# A minibinder for an ACT domain-containing protein

The target is an ACT domain-containing protein from Candidatus Egerieicola, possibly a single domain of it: MNQPQKVLVQVDVLPEVFRKVLEAKQLIATRQAKNSTDACRMVDLSRSAFYKYKDCISFYDEMQVEQTMALYFRLSDQPGVLSGVLKILSDHGANILTVTQNLPLDQVAAVTVTIRIDRKTTDLTALFDQLSEEPGVIEFRKI

The starting design is a 65-residue minibinder: DASYTLKNEDGKLYLIVNVDGEEETFKIKDYELFLELLQSDFFRSFRKYGKKGFKEFLKKAFKKE

A model of the two together, with the target as the first chain:
């Protein structure tokens, strides 16, 4: 069978049962409800309906919020190039976890940076475009 | 063959240096020093001191751990 398809819809067009499922999940996540039984009672939702749909529907920001990725760079061997790259990453909200640098060859530094990002708030297209335009970045790629 | 890695592992800061397959780890106790290393031309130290000289330089600079 095919891979499951997902779509994004505005909450206010959802049938009431799905809105109640989302509300119940939110009450649990914010600790306003002690457990699923409590949350279902609070929103007037059957437990069977909750368990049937809870893994099928989520707020967008619950999907894949945090992601770790490694970026490989070939940088010019010039002062400030690496710090410029790190600044761009930080300005886009990336949390820098590791920076690994090999001995430069022919005035080119090979650097791997591991970052943690919030996929919802980080515009990866804009980030990668800015990295491609930064002086001293010869190439980079996600690995 | 030589490389270095600056690592922040839940607030614990490390410098890991690999020279010809031999790895040494230095604990960085000062966050200001960690930031200075991130912002400096650290690879230029490799060029200035050579692989063995750089390892010796780091031992002097960090002193211990």
């Amino acid at each position: 069978m095919n891979q499951p398809q997902k779509v994004l819809v505005q909450v206010d067009v959802l049938p009431e049962v799905f809105r109640k499922v989302l509300e119940a999940k939110q009450l649990i996540a914010t600790r306003q409800a002690k457990n699923s039984t409590d949350a279902c009672r609070m929103v007037d939702l059957s437990r069977s309906a909750f368990y049937k749909y809870k893994d099928c529907i989520s707020f967008y920001d619950e999907m894949q919020v945090e992601q770790t990725m490694a970026l490989y760079f070939r940088l010019s061997d010039q002062p400030g190039v690496l710090s410029g790259v790190l600044k761009i990453l930080s300005d886009h909200g990336a949390n820098i976890l590791t920076v690994t640098q090999n001995l430069p060859l022919d005035q080119v530094a090979a650097v791997t940076v591991t970052i943690r990002i919030d996929r919802k708030t980080t515009d990866l297209t804009a980030l990668f475009d800015q990295l491609s335009e930064e002086p001293g970045v010869i190439e980079f790629r996600k690995i | 063959d030589a490389s270095y890695t600056l690592k922040n592992e839940d607030g614990k800061l490390y410098l890991i240096v690999n020279v010809d397959g031999e790895e040494e780890t230095f604990k960085i106790k000062d966050y200001e020093l960690f930031l200075e290393l991130l912002q400096s031309d650290f690879f230029r130290s490799f060029r200035k001191y050579g692989k063995k000289g750089f390892k010796e330089f780091l031992k002097k600079a960090f002193k211990k751990e």

The site on the target comprises a strand (I96 to N102), a helix face (S83, L86, K87, S90) and loop residues (D77 to P79, L103, P104). In the starting design, binder strand 1 pairs with the target strand through backbone hydrogen bonds from A2, Y4, L6 and N8. Binder helix 1 rests L38 against the target's L86 and V99, while helix 2 reaches the loops, where its R47 forms a salt bridge with D77.

All structures and outcomes here are model predictions, and none has been checked by experiment. Each candidate is made from the best design so far, called the parent, and compared with it. Edits always refer to the binder.

## The strand pair and its neighbouring helices

The first candidate carries F34->W, Q39->M and K55->L, and predicted binding is about unchanged. In the parent, Q39 only grazes target S83, and the other two residues make no lasting contact. The variant has no reliable pose, so what the new side chains do is unknown. The starting design remains the parent.

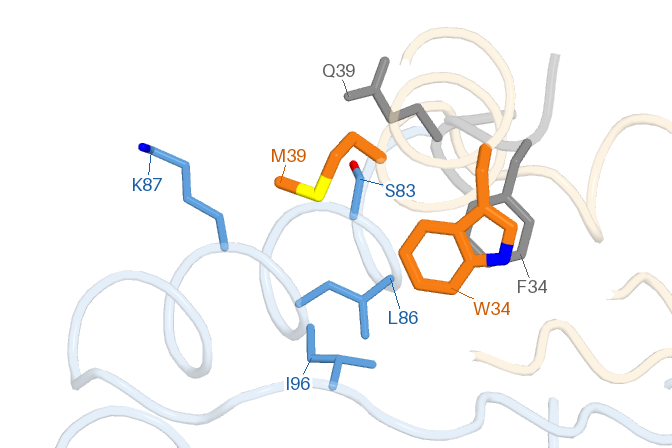
Q39->M and F34->W near target S83, L86, K87 and I96, with old side chains in gray, new ones in orange and target residues in blue. In every panel, a dashed line is a polar contact in that particular model; the text goes by what most predictions agree on, which may be fewer bonds.

With Y4->L, T5->Y and K7->N, predicted affinity is lower. These edits remove side chains that meet the target strand: Y4 and T5 hydrogen-bond to Q101 and T100, and K7 leans on T98. The variant cannot be placed with confidence, so lost strand contacts are only a plausible cause. The edits are dropped.

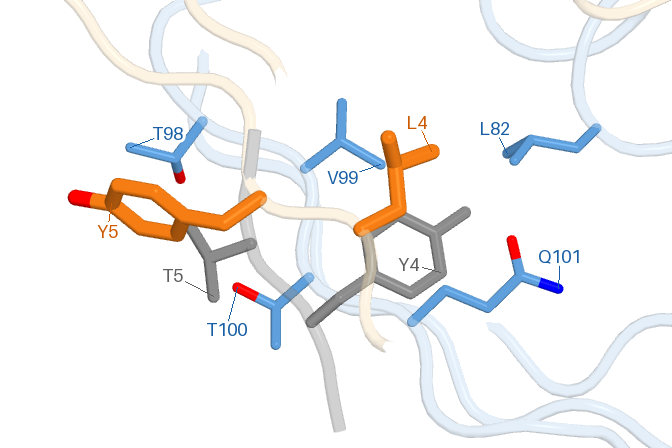
Y4->L and T5->Y beside target T98, V99, T100 and Q101.

F42->L with F46->Y leaves computed binding about where it was. Position 42 stays off the target with either side chain, and Y46 lacks the contact F46 had with target L103. That contact seems to matter little here, and the parent stays.

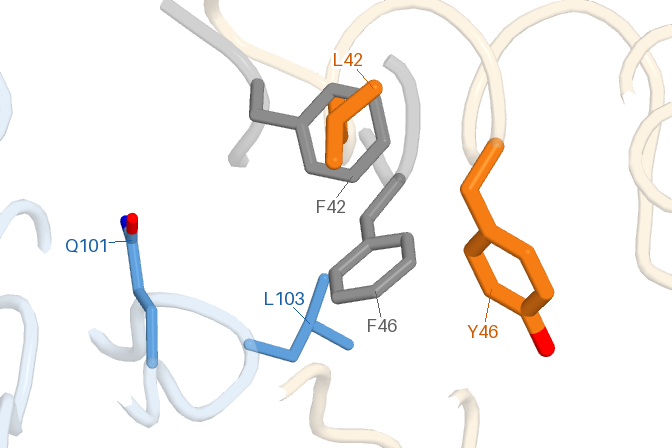
F46->Y and F42->L with target Q101 and L103.

Combining Y4->F, Y31->K and F42->L gives a better predicted binder, which becomes the parent. F4 keeps the backbone pairing with target Q101 but gives up the tyrosine's side-chain contacts. L42 now lies against Q101 and hydrogen-bonds to it through its own backbone, while F46 loses L103 and position 31 stays off the target. Since L42 made no such contact in the previous candidate, removing the hydroxyl at position 4 may let Q101 settle against helix 2.

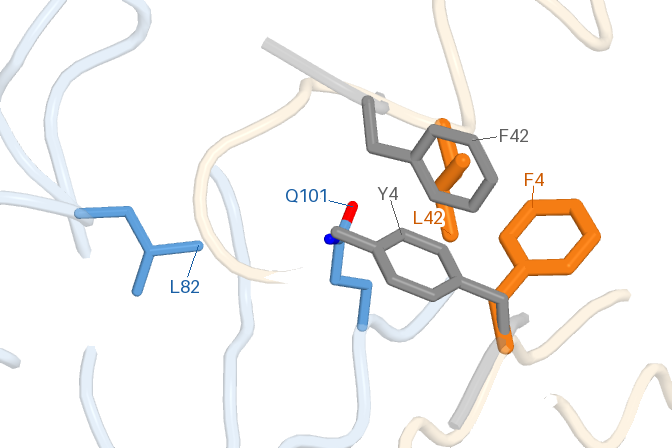
Y4->F and F42->L around target Q101 and L82.

Predicted binding is improved by K7->R, F34->W and F43->M, and all three are kept. R7 rests on target T98 as the lysine did, and the larger W34 just reaches I96. M43 retains the phenylalanine's contacts with N102, L103 and P104, and meets Q101 through a backbone hydrogen bond. A flexible, nonpolar chain may follow this stretch better than a rigid ring, though no edit is tested alone.

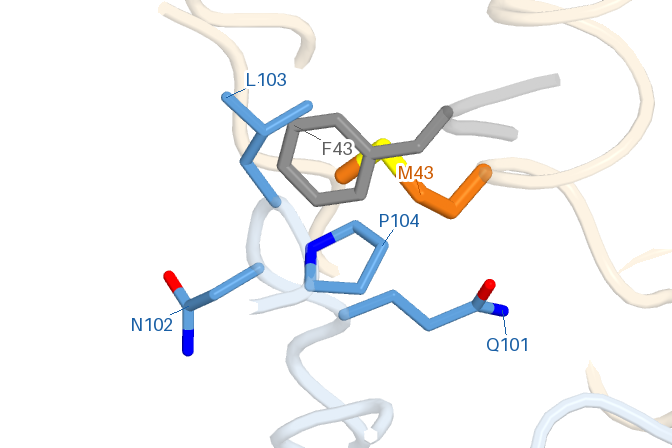
F43->M against target Q101, N102, L103 and P104.

S3->T, R7->M and L42->Y send computed binding sharply down. The parent's S3, R7 and L42 touch target N102, T98 and Q101 respectively. The edits add a branch, remove a positive charge and put a bulky ring near Q101. Without a dependable pose these effects cannot be separated, and none of the edits is retained.

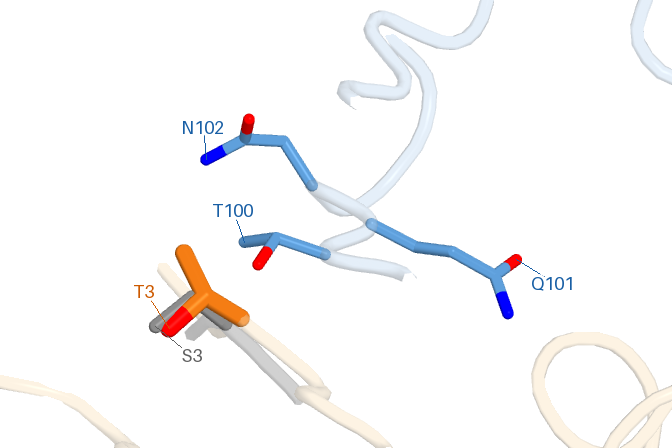
S3->T beside target T100, Q101 and N102.

## The binder's periphery and the D77 loop

The candidate with L35->E and G53->K is superior by the score and takes over as parent. Neither position holds a contact with the target before or after, so the effect is presumably indirect; glutamate and lysine both suit exposed helix positions. Elsewhere, binder N8, R44 and R47 gain contacts with target L97, Q78 and L103, and binder D41 no longer sits close to the like-charged D77. Binder L38 loses V99, and S40 loses its hydrogen bond to Q101.

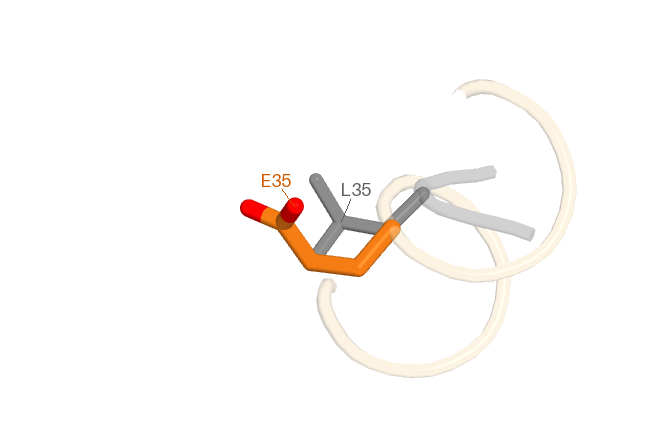
L35->E, with no target residue close enough to be drawn.

A2->V, T5->A and R44->M make a poorer predicted binder and are discarded. V2 meets target L103 just as alanine did, but A5 can only touch T100 where threonine hydrogen-bonded to it. M44 still lies along D77, Q78 and P79, without the arginine's salt bridge or its hydrogen bond to the D77 backbone. Nonpolar contact appears to be an inadequate substitute for these polar interactions.

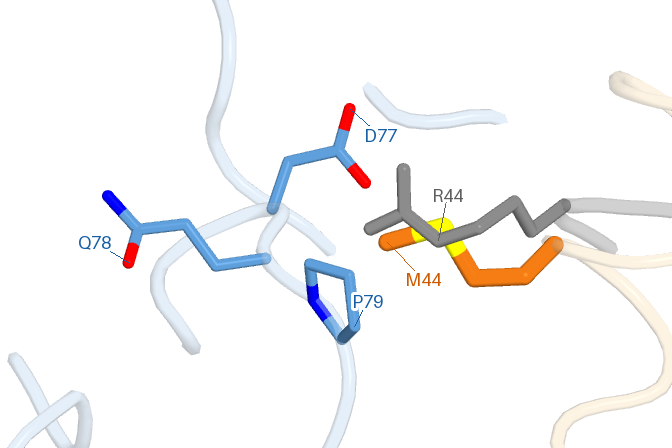
R44->M along target D77, Q78 and P79.

Predicted affinity is much lower with F4->Y, R7->I and R47->Q, so the parent stands. Y4 recovers its side-chain contacts with target Q101, and I7 still touches T98. Q47 stays on L103 and P104 but, being neutral, cannot form the salt bridge with D77. That loss is a likely contributor, although the candidate also removes the charge at position 7 and restores the hydroxyl at position 4.

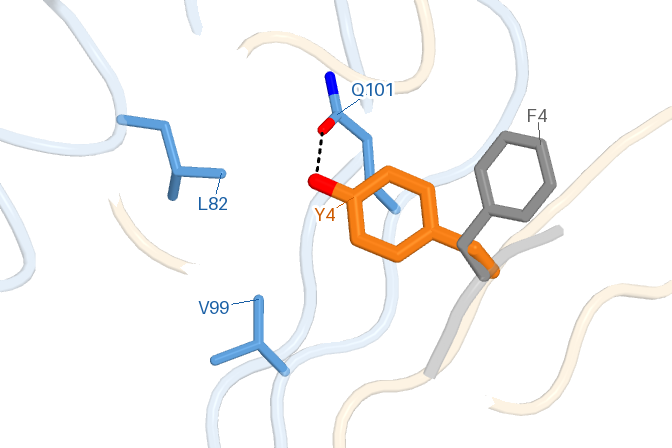
F4->Y near target L82, V99 and Q101.

The pair L6->Q and R44->Q is far inferior by the score and is not carried forward. Q6 preserves the backbone pairing with target V99 but sets a polar amide beside that hydrophobic residue. Q44 keeps only the contact with P79, losing Q78 and its bonds to D77. Either change could be costly, and the second again takes a positive charge away from the aspartate.

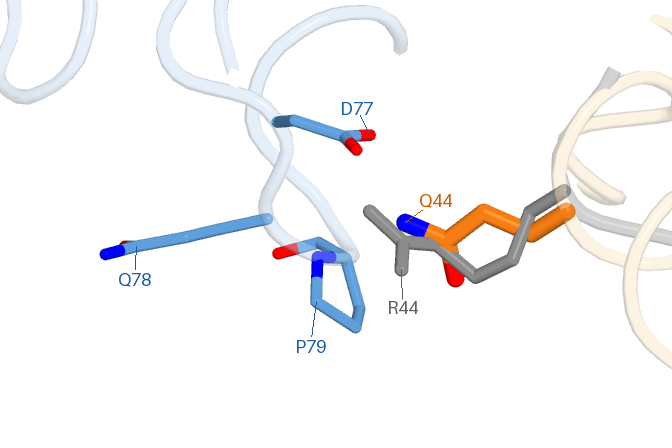
R44->Q at the target loop of D77, Q78 and P79.

## Side chains along the target strand

After T5->D, R7->Y and D41->V, predicted binding is greatly reduced. The parent's T5 hydrogen-bonds to target T100, R7 lies on T98 and D41 merely brushes Q101. Aspartate is a poor strand former, and position 7 again loses its charge, but the variant's pose is too uncertain to confirm either explanation. The parent is retained.

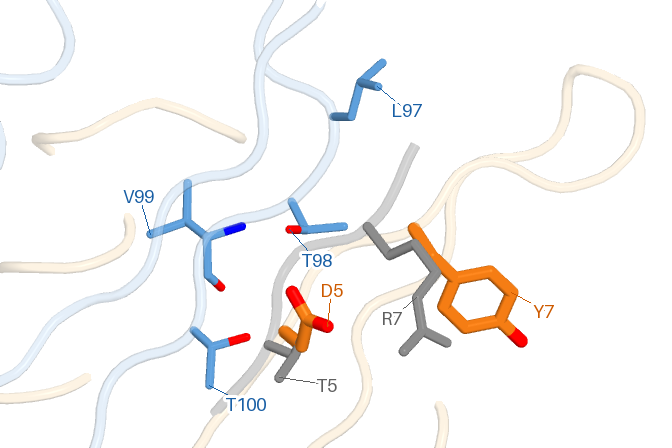
T5->D and R7->Y by target L97 to T100, with the variant laid onto the earlier design's pose.

Computed binding goes up with R7->K and L33->E, giving a new parent. K7 touches target T98 as arginine did, position 33 stays away from the target, and binder R44 loses its contact with Q78. The contacts do not explain the gain. Glutamate may simply suit the surface of helix 1 better than leucine.

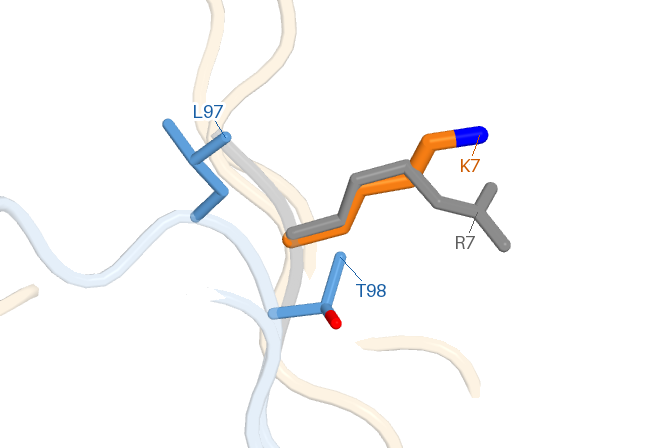
R7->K beside target L97 and T98.

F4->Y with M43->F yields a much poorer predicted binder, and both reversions are rejected. Y4 again hydrogen-bonds to target Q101, while F43 keeps Q101 and P104 but loses the methionine's contacts with N102 and L103. Binder R44 also loses its salt bridge to D77, and A2 and R47 come off L103. The two rings may disturb the seating of helix 2; the tyrosine's extra hydrogen bond evidently does not compensate.

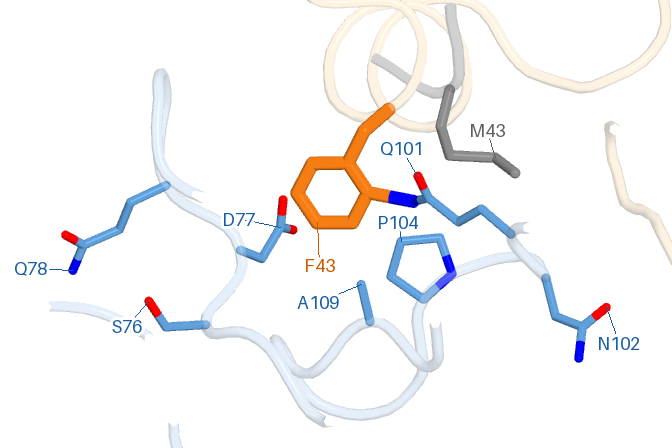
M43->F among target D77, Q78, Q101, N102 and P104.

## The target's helix face and flanking loops

Predicted affinity is higher with L13->Y, Q39->M and F46->Y, which all pass into the parent. Where Q39 only skimmed target S83, M39 lies against both S83 and L86, and binder L38 regains V99. Y46 touches L103 as phenylalanine did, and position 13 makes no contact. Nonpolar cover for L86 is an appealing explanation, but Q39->M and F46->Y each appeared earlier in a candidate with no gain, so the rest of the sequence seems to matter.

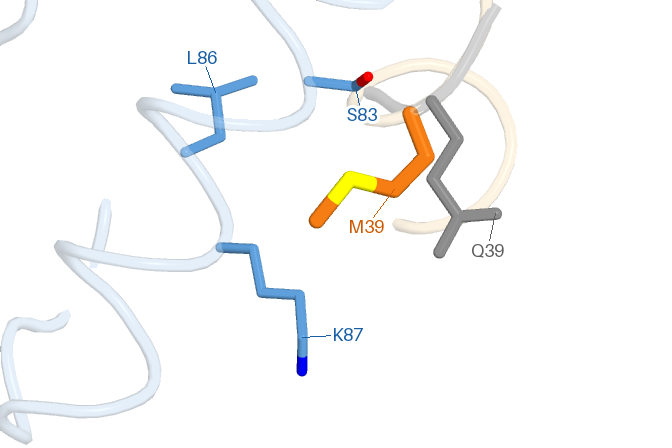
Q39->M facing target S83, L86 and K87.

A2->K, L38->W and M43->Q lower computed binding by a wide margin and are dropped. K2 keeps the alanine's contacts with target L103. W38 stays on I96 and trades V99 for L86, perhaps because it is too large to sit where leucine did. Q43 hydrogen-bonds to Q101 and reaches P104 but loses N102, while binder R47 loses P104. Although similar in length to methionine, glutamine may be too polar for this spot.

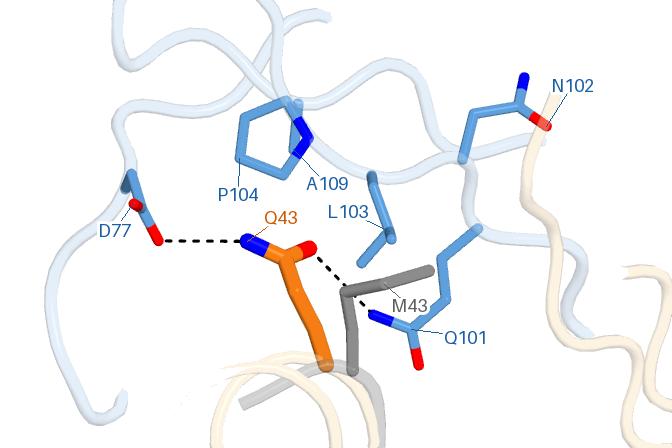
M43->Q among target D77 and Q101 to P104.

With K7->L, N8->I and R44->T, the design is far inferior by the score, and the parent holds. L7 still touches target T98, and I8 keeps the backbone pairing with L97 but no longer nestles against it. The short T44 loses both the D77 salt bridge and the P79 contact. Losing the positive charges at positions 7 and 44 fits the earlier setbacks, though their shares are unknown.

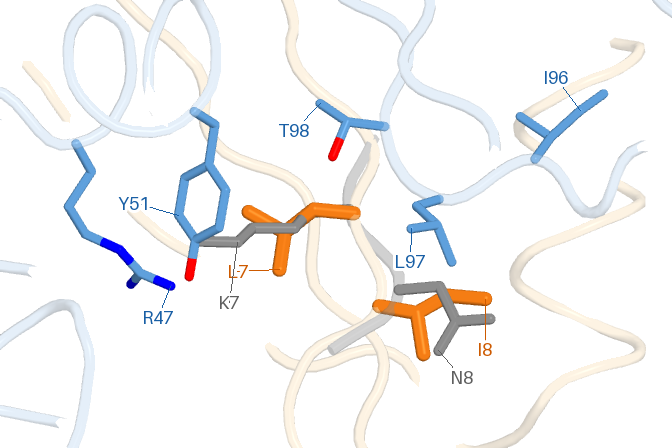
K7->L and N8->I near the target's R47, Y51, I96, L97 and T98, with the old binder laid onto the new pose.

Predicted binding is also much reduced by A2->N with R44->N, and neither is kept. N2 preserves the contacts with target L103, whereas N44 loses hold of the target altogether. Binder R47 comes off L103 and P104 as well, suggesting that R44 helps hold this part of helix 2 against the loops.

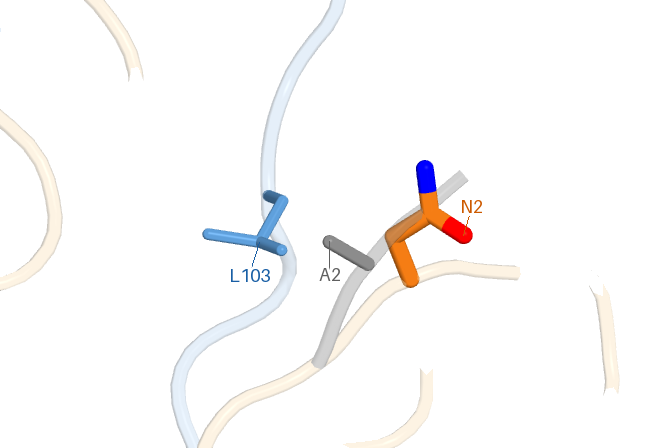
A2->N next to target L103.

V19->I, F26->Y and M39->Y produce a better predicted binder and are carried forward. Positions 19 and 26 make no target contact in either form. Y39 keeps the methionine's contacts with target S83 and L86 and extends to K87, while binder S3 now hydrogen-bonds to N102. The broad ring plausibly covers more of the helix face, though the other two edits could help by steadying the binder's own sheet.

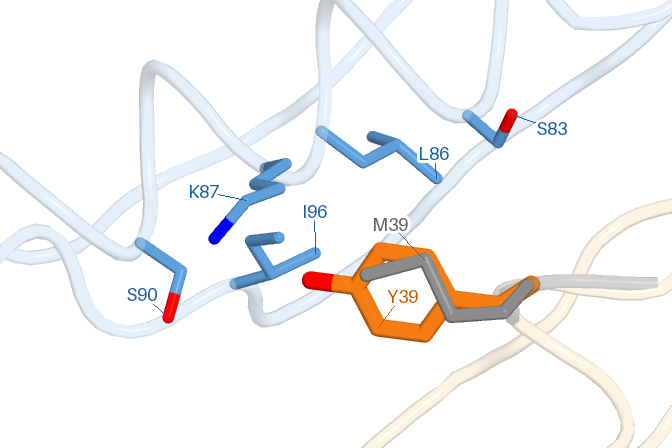
M39->Y by target S83, L86, K87, S90 and I96.

## The complete interface

That candidate is the best design overall. It is a far better predicted binder than the starting design, and its interface is modelled with confidence. It carries Y4->F, L13->Y, V19->I, F26->Y, Y31->K, L33->E, F34->W, L35->E, Q39->Y, F42->L, F43->M, F46->Y and G53->K.

Final sequence: DASFTLKNEDGKYYLIVNIDGEEETYKIKDKEEWEELLYSDLMRSYRKYGKKKFKEFLKKAFKKE

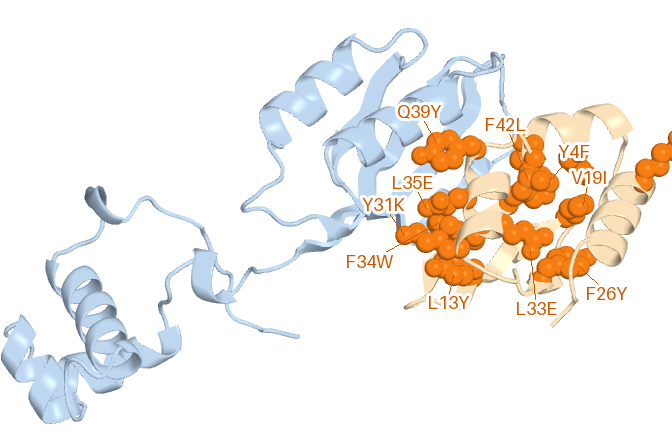
The whole final complex, with the target in pale blue, the binder in pale orange and side chains that differ from the start as orange spheres.

Because edits came in groups, preferences at single positions are inferences. The predictions favor a binder strand that pairs with target L103, Q101, V99 and L97 through the backbone of positions 2, 4, 6 and 8. Along it they favor a small A2, phenylalanine over tyrosine at 4, a nonpolar L6, hydroxyls at 3 and 5 for target N102 and T100, and lysine or arginine at 7 over T98.

On binder helix 1, they favor W34 against target I96, a moderately sized L38 among L86, I96 and V99, and a large, mostly nonpolar residue at 39, with tyrosine spanning S83, L86 and K87. On helix 2, they favor leucine at 42, a flexible M43 along target Q101 to P104, an aromatic at 46 beside L103, and arginines at 44 and 47 for D77. Charged residues are favored at helix positions away from the target.

The changes to avoid, by these predictions, are neutral residues at 7, 44 or 47, a polar residue at 6, and probably extra bulk at 38 or a ring or amide at 43. An added hydrogen bond to target Q101 is not by itself a sign of better predicted binding.